# Shaping a nanobody against a Corynebacterium HIT domain protein

The target, a HIT domain-containing protein from Corynebacterium: MASVFSKIINGELPARFVYRDETCVAFLSIEPLRYGHTLVVPIEEVDKWTDLDPQTWAHLNEVALEIGGAIKTAFNTPRTGYIIAGFDVPHTHIHLFPTEKMEEYDFAKAFDADNTDDAAMDEAAARIRQHLGCNEEGFREED

The starting nanobody, numbered sequentially along its chain: EVQLVESGGGLVQAGGSLRLSCVASGITKLRLAHAWYRQPPGNERDWVATIVGKWTNYADSVKGRFTVSRDNAKNTLYLQMNSLEPEDTATYYCWDDRHNIWGQGTLVTVSS

Structure prediction before any mutation:
């Protein structure tokens, strides 16, 4: 059975994409720690990041670096948080979120999916896309 | 362990209504994507409805009659089934996409 992230990647489930290439996608978490919380996900369904092909791992982190910079700028926070946990969804994903204090590193305090503001989520995605030069599907527009 | 337990099935007359519940245990809260499936007697499981956050979608055969919803405080997924028809007779299963787990099922029988 495909993971929920594979279903998002293949279009069975909705997401707010901010980046997409041949190797990975990035889309907003619907349970954000803060608005702008983004997941970077390899298209290949590999559970544990330690089992990824090294070239895929390197590429994910090149993308995460660029998106992390975009998040910091778009949300004007002193830091972008970076977490790999992986206990819930058996598909590697890097959490990137705008942050200004250690207390925000707590998944128990994340918004519930039912309680997010759709306009704020849409605006967060649009800001990140604008900084990356990507369209609503996550593709770079210069291509 | 993480388990899903359906309830609310039973015998109902055509045109009637039932509300199915699916309670998750061993999970701190229901998350991301959940679905209802049904298995008519002697047939394969068919998709019924999906909920992802606030987004919902339905199989054409139940659209307008069934409503999926979630109560995160009770860690419970619901399926409200209205205007039931004999063709809705099936064992109904809840599915948690995030954890890739099924419930045990609850039988709904719709008599004419």

All structures here are modelled, and their binding outcomes are estimates that no experiment has tested.

## Trial 1

Three substitutions are made in the starting binder, the first template: leucine 32 to phenylalanine, threonine 50 to alanine and tryptophan 55 to phenylalanine. Leu32 rests on target Ile30, Thr50 grazes target Leu13, and Trp55 covers target Leu13 and Pro14.

The predicted consequence is weakened binding, and the template stays. No reliable pose emerges, so contacts cannot explain the loss.

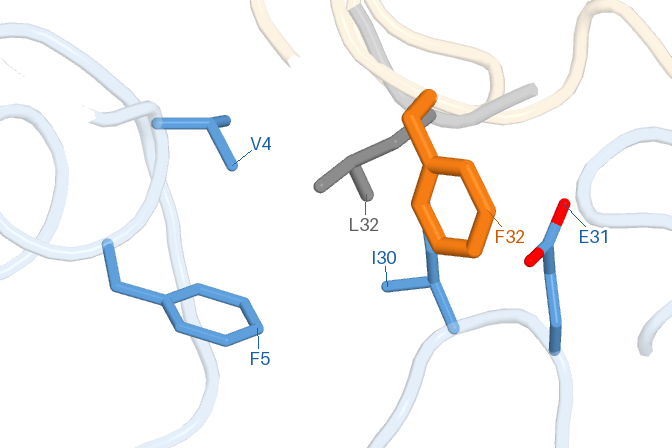
Leucine 32 (gray) to phenylalanine (orange), laid onto the template's pose, with target Val4, Phe5, Ile30 and Glu31 (blue). Throughout, dashed lines are the polar contacts of just the one model drawn; a bond that most other predictions lack is treated as absent in the text.

## Trial 2

This trial changes leucine 32 to phenylalanine, valine 52 to tyrosine and aspartate 97 to glutamate. Leu32 touches target Ile30 and Val52 target Leu13, while Asp97 meets target Val4 and forms a salt bridge with target Lys7.

If these substitutions are made, the binder is expected to bind far better, and the variant becomes the template. Tyr52 spreads across target Val4, Leu13, Pro14 and Ile30, Phe32 meets target Val4 and Val89, and Glu97 keeps the aspartate's contacts. Fuller coverage of this nonpolar patch probably outweighs a lost salt bridge between binder Arg98 and target Glu31.

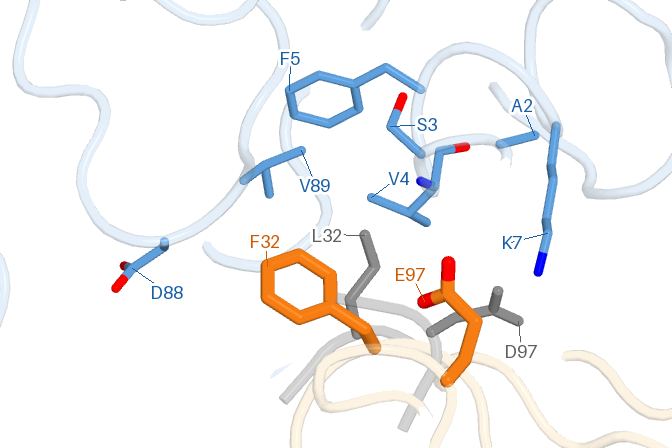
Aspartate 97 to glutamate and leucine 32 to phenylalanine, with target Val4, Lys7 and Val89.

## Trial 3

The substitutions are alanine 33 to glycine, glutamate 97 to isoleucine and asparagine 100 to valine. Ala33 brushes target Leu13, Glu97 engages target Val4 and Lys7, and Asn100 touches target Met1.

With these changes, computed binding comes out about equal to that of the template, which is retained. Gly33 has no lasting contact, Ile97 keeps only target Val4, and Val100 meets target Pro90. Binder Arg31 trades its salt bridges with target Glu31 and Asp88 for one with Asp112. The new contacts may offset the lost ones.

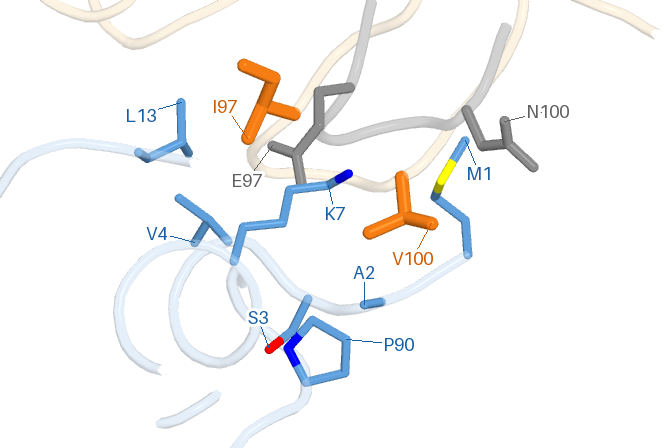
Glutamate 97 to isoleucine and asparagine 100 to valine, with target Met1, Val4, Lys7 and Pro90.

## Trial 4

Arginine 31 to histidine is paired with tyrosine 52 to serine. Arg31 bridges target Glu31 and Asp88, and Tyr52 covers the nonpolar patch.

Predicted affinity afterward stands below that of the template, which stays. The binder adopts a different pose, with His31 disengaged and Ser52 touching only target Pro14. Lost charge pairing and reduced nonpolar burial could both contribute.

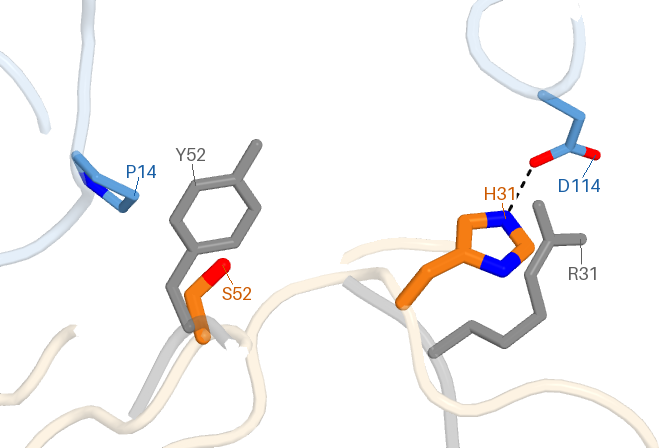
Tyrosine 52 to serine and arginine 31 to histidine, with the template laid onto the new pose beside target Pro14 and Asp114.

## Trial 5

Arginine 31 to phenylalanine and glutamate 97 to histidine replace the partners of target Glu31 and Asp88, and of target Lys7, respectively.

The modelled grip on the target loosens, and neither is kept. Phe31 finds no steady partner, while His97 lies against target Val4 and hydrogen-bonds to Lys7. That bond is probably poor compensation for the salt bridges lost at both positions.

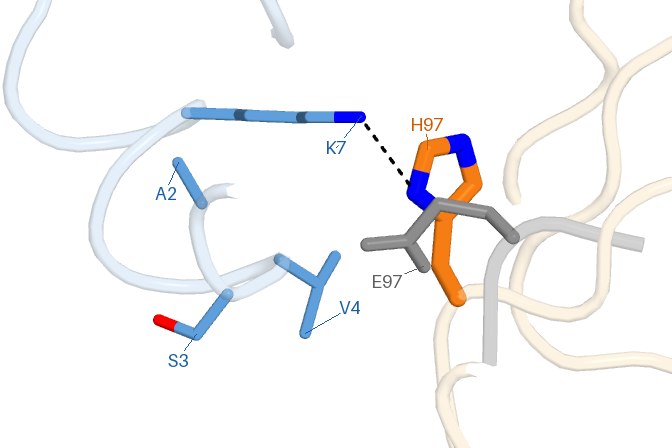
Glutamate 97 to histidine, with target Val4 and Lys7.

## Trial 6

The trial combines tyrosine 52 to valine, glutamate 97 to phenylalanine and asparagine 100 to threonine. The outgoing residues contact, in turn, the target's nonpolar patch, its Val4 and Lys7, and its Met1.

The computed consequence is weaker binding, so the template stands. In a shifted pose, Val52 reaches only target Pro14 and Thr100 loses contact. Phe97 touches target Val4, Lys7 and Leu13 without a salt bridge, and apparently cannot make up for what is removed.

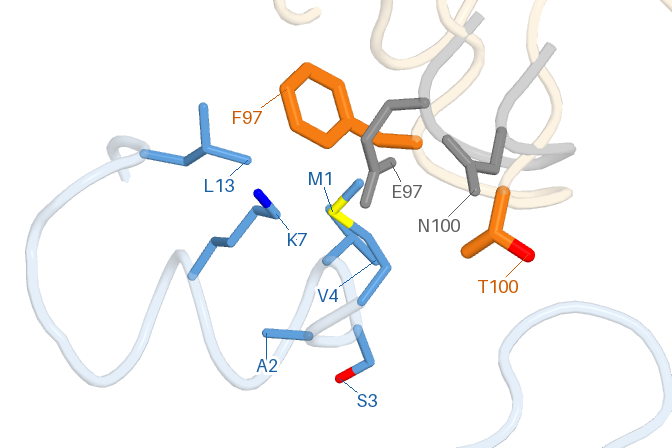
Glutamate 97 to phenylalanine and asparagine 100 to threonine, with target Met1, Val4, Lys7 and Leu13.

## Trial 7

Glycine 53 to isoleucine accompanies arginine 98 to serine. Gly53 skims target Ile30, Ala113 and Asp114, and Arg98 forms a salt bridge with target Asp88.

If both are made, the binder is predicted to bind far worse, and they are discarded. There is no dependable pose to explain why, although a branched side chain may simply not fit where glycine sits.

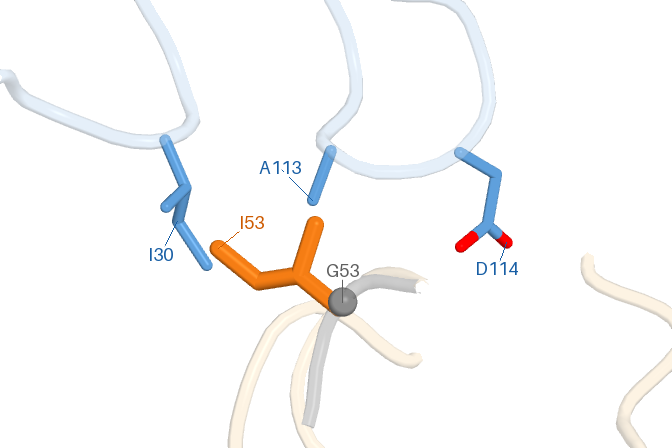
Glycine 53 to isoleucine, laid onto the template's pose, with target Ile30, Ala113 and Asp114.

## Trial 8

The substitutions, both in CDR2, are tyrosine 52 to phenylalanine and lysine 54 to phenylalanine. Tyr52 occupies the nonpolar patch. Lys54 lies along target Asp114, hydrogen-bonds to the backbone of target Thr116 and pairs with target Asp118.

With these changes, predicted binding comes out much weaker than for the template, which remains. Phe52 keeps the tyrosine's contacts and adds target Ile8, whereas Phe54 retains only target Asp114. Losing the lysine's polar bonds is the likelier cause, though the missing tyrosine hydroxyl may also matter.

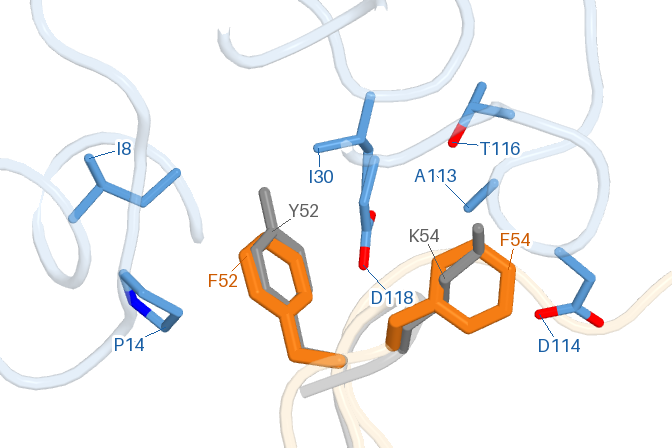
Tyrosine 52 and lysine 54 to phenylalanine, with target Ile8, Ile30, Asp114, Thr116 and Asp118.

## Trial 9

This trial takes phenylalanine 32 to leucine, tyrosine 52 to alanine and arginine 98 to tyrosine. Phe32 touches target Val4 and Val89, Tyr52 the nonpolar patch, and Arg98 target Asp88.

Computed affinity stands far below the template's, and nothing is carried forward. The pose shifts, placing Leu32 on target Ile30 and Glu31 and Tyr98 on target Val4 and Val89. Ala52 hardly reaches target Leu13. The uncovered patch and lost salt bridges to target Asp88 probably share the blame.

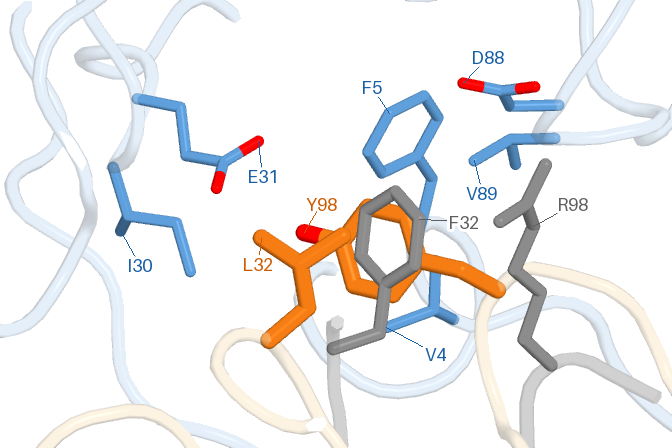
Arginine 98 to tyrosine and phenylalanine 32 to leucine, with target Val4, Ile30, Glu31, Asp88 and Val89.

## Trial 10

Lysine 29 to leucine joins glutamate 97 to threonine. Lys29 forms a salt bridge with target Asp112, as Glu97 does with target Lys7.

The variant's predicted grip loosens sharply, leaving the template in place. Removing both charge pairs is a plausible cause, but the pose is too uncertain to confirm it.

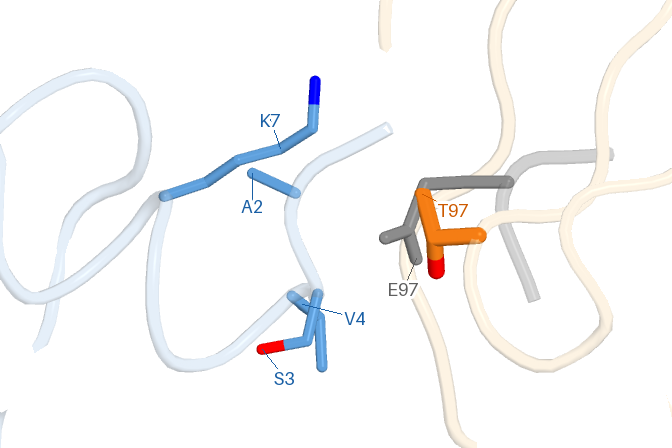
Glutamate 97 to threonine, with target Val4 and Lys7.

## Trial 11

The changes are alanine 33 to tyrosine, tyrosine 52 to tryptophan and tryptophan 55 to tyrosine. All three face the nonpolar patch around target Leu13, which Ala33 only brushes.

The modelled consequence is greatly weakened binding, and the template is kept. Each new ring touches target Leu13, but binder Glu97 loses its salt bridge with target Lys7. Added bulk at positions 33 and 52 may disturb that pairing.

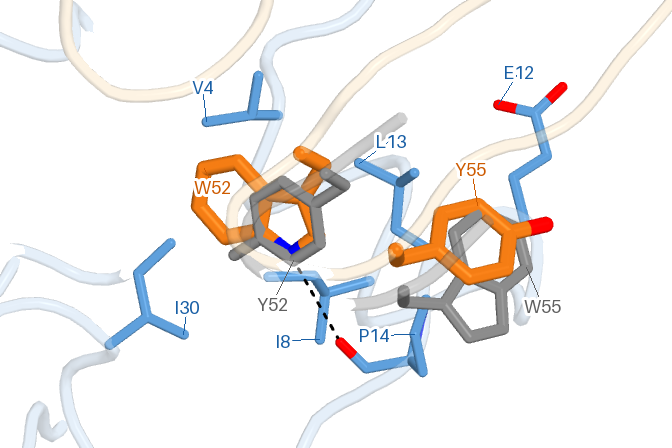
Tyrosine 52 to tryptophan and tryptophan 55 to tyrosine, with target Val4, Ile8, Leu13, Pro14 and Ile30.

## Trial 12

Alanine 33 to leucine is combined with arginine 98 to leucine. Ala33 grazes target Leu13, while Arg98 rests on target Asp88 and pairs with its charge.

If both are made, the binder is expected to bind better, and this variant becomes the template. Leu33 reaches target Lys7 and Leu13, and Leu98 stays against target Asp88 without a salt bridge. Leu33 may fill space that alanine leaves empty, without tyrosine's bulk, while binder Arg31 still supplies a countercharge for target Asp88.

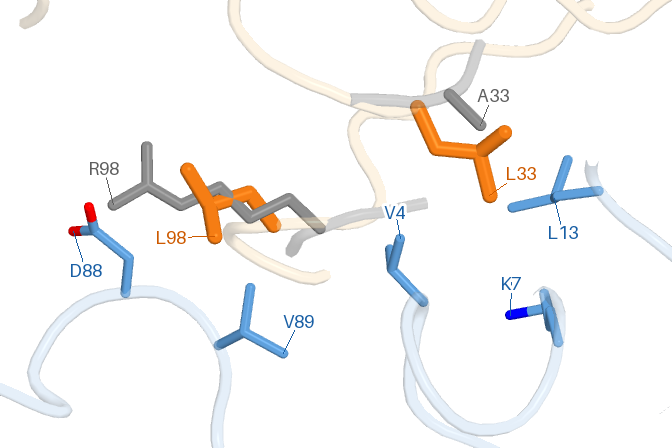
Arginine 98 and alanine 33 to leucine, with target Lys7, Leu13 and Asp88.

## Trial 13

The substitutions are phenylalanine 32 to leucine and asparagine 100 to threonine. In this template, Phe32 touches target Ile30, Glu31 and Val89, and Asn100 just reaches target Met1.

With the pair, computed binding comes out stronger than for the template, and both are carried forward. Leu32 touches only target Ile30, and Thr100 has no lasting partner. Contacts are lost rather than gained, so they do not explain the improvement.

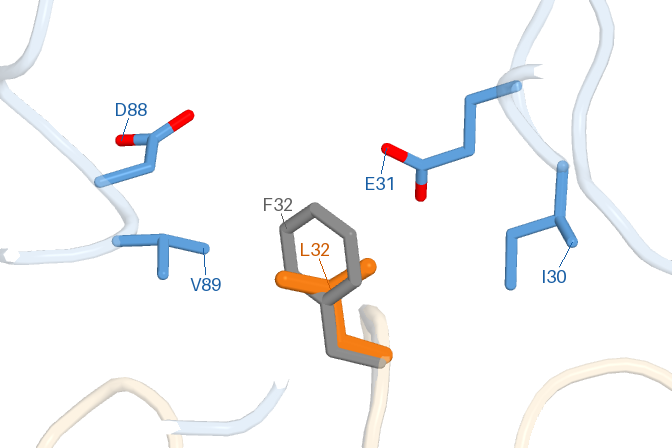
Phenylalanine 32 to leucine, with target Ile30, Glu31, Asp88 and Val89.

## Trial 14

Arginine 31 to lysine comes with leucine 98 to phenylalanine. Arg31 bridges target Glu31 and Asp88, and Leu98 leans on the latter.

Predicted affinity stands far below that of the template, which stays. Lys31 pairs only with target Asp88, although binder Lys29 picks up target Glu31. Phe98 touches target Val4, Asp88 and Val89. Lysine may span two carboxylates less well than arginine's broad guanidinium group, or the ring may fit poorly.

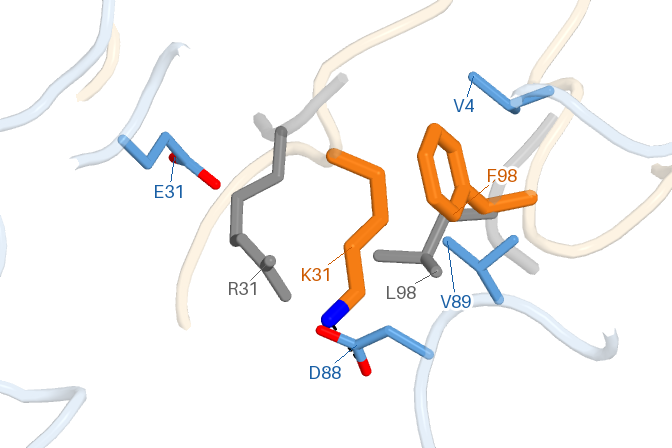
Leucine 98 to phenylalanine and arginine 31 to lysine, with target Val4, Glu31, Asp88 and Val89.

## Trial 15

This trial changes leucine 32 to aspartate and tyrosine 52 to tryptophan. Leu32 touches target Ile30, and Tyr52 now covers target Val4, Ile8, Leu13 and Ile30.

The modelled grip loosens greatly, and neither is adopted. Trp52 keeps the tyrosine's contacts and adds target Pro14, while Asp32 holds none. A carboxylate probably suits neither target Ile30 nor the acids nearby, though tryptophan's size may also cost.

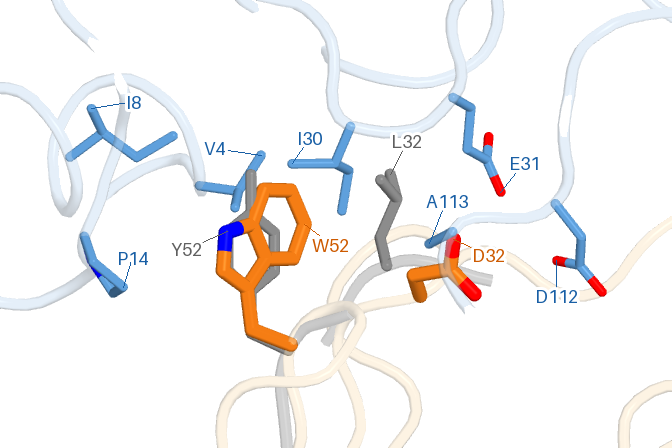
Tyrosine 52 to tryptophan and leucine 32 to aspartate, with target Val4, Ile8, Pro14, Ile30 and Glu31.

## What the target asks of a binder

The best design is that of trial 13: EVQLVESGGGLVQAGGSLRLSCVASGITKLRLLHAWYRQPPGNERDWVATIYGKWTNYADSVKGRFTVSRDNAKNTLYLQMNSLEPEDTATYYCWDELHTIWGQGTLVTVSS

It differs from the start at Leu33, Tyr52, Glu97, Leu98 and Thr100, and is predicted to bind far better, through a confidently modelled interface.

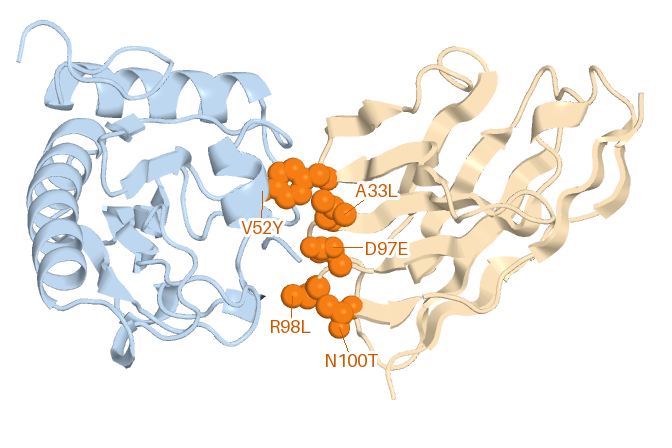
The final complex, with the target pale blue, the binder pale orange and the substituted side chains as orange spheres.

Because no substitution is tested alone, the preferences at each position are inferences. The predictions favor good coverage of the target's nonpolar patch of Val4, Ile8, Leu13, Pro14 and Ile30. Binder Tyr52 spans most of it, supported by Leu32, Leu33 and Trp55.

Around the patch, they favor complementary charges: binder Lys29 for target Asp112, binder Arg31 for target Glu31 and Asp88, and binder Lys54 for target Asp118. Binder Glu97 suits target Lys7, although one variant holds level without that pair. Position 98 appears to need no charge, and leucine serves.

The predictions disfavor variants with small side chains at binder position 52, an acid at 32, bulk at 53, or no positive charge at 29, 31 or 54. Larger is not reliably better: variants with tryptophan at 52 or an aromatic ring at 33 or 98 make new contacts, yet are predicted to bind far worse.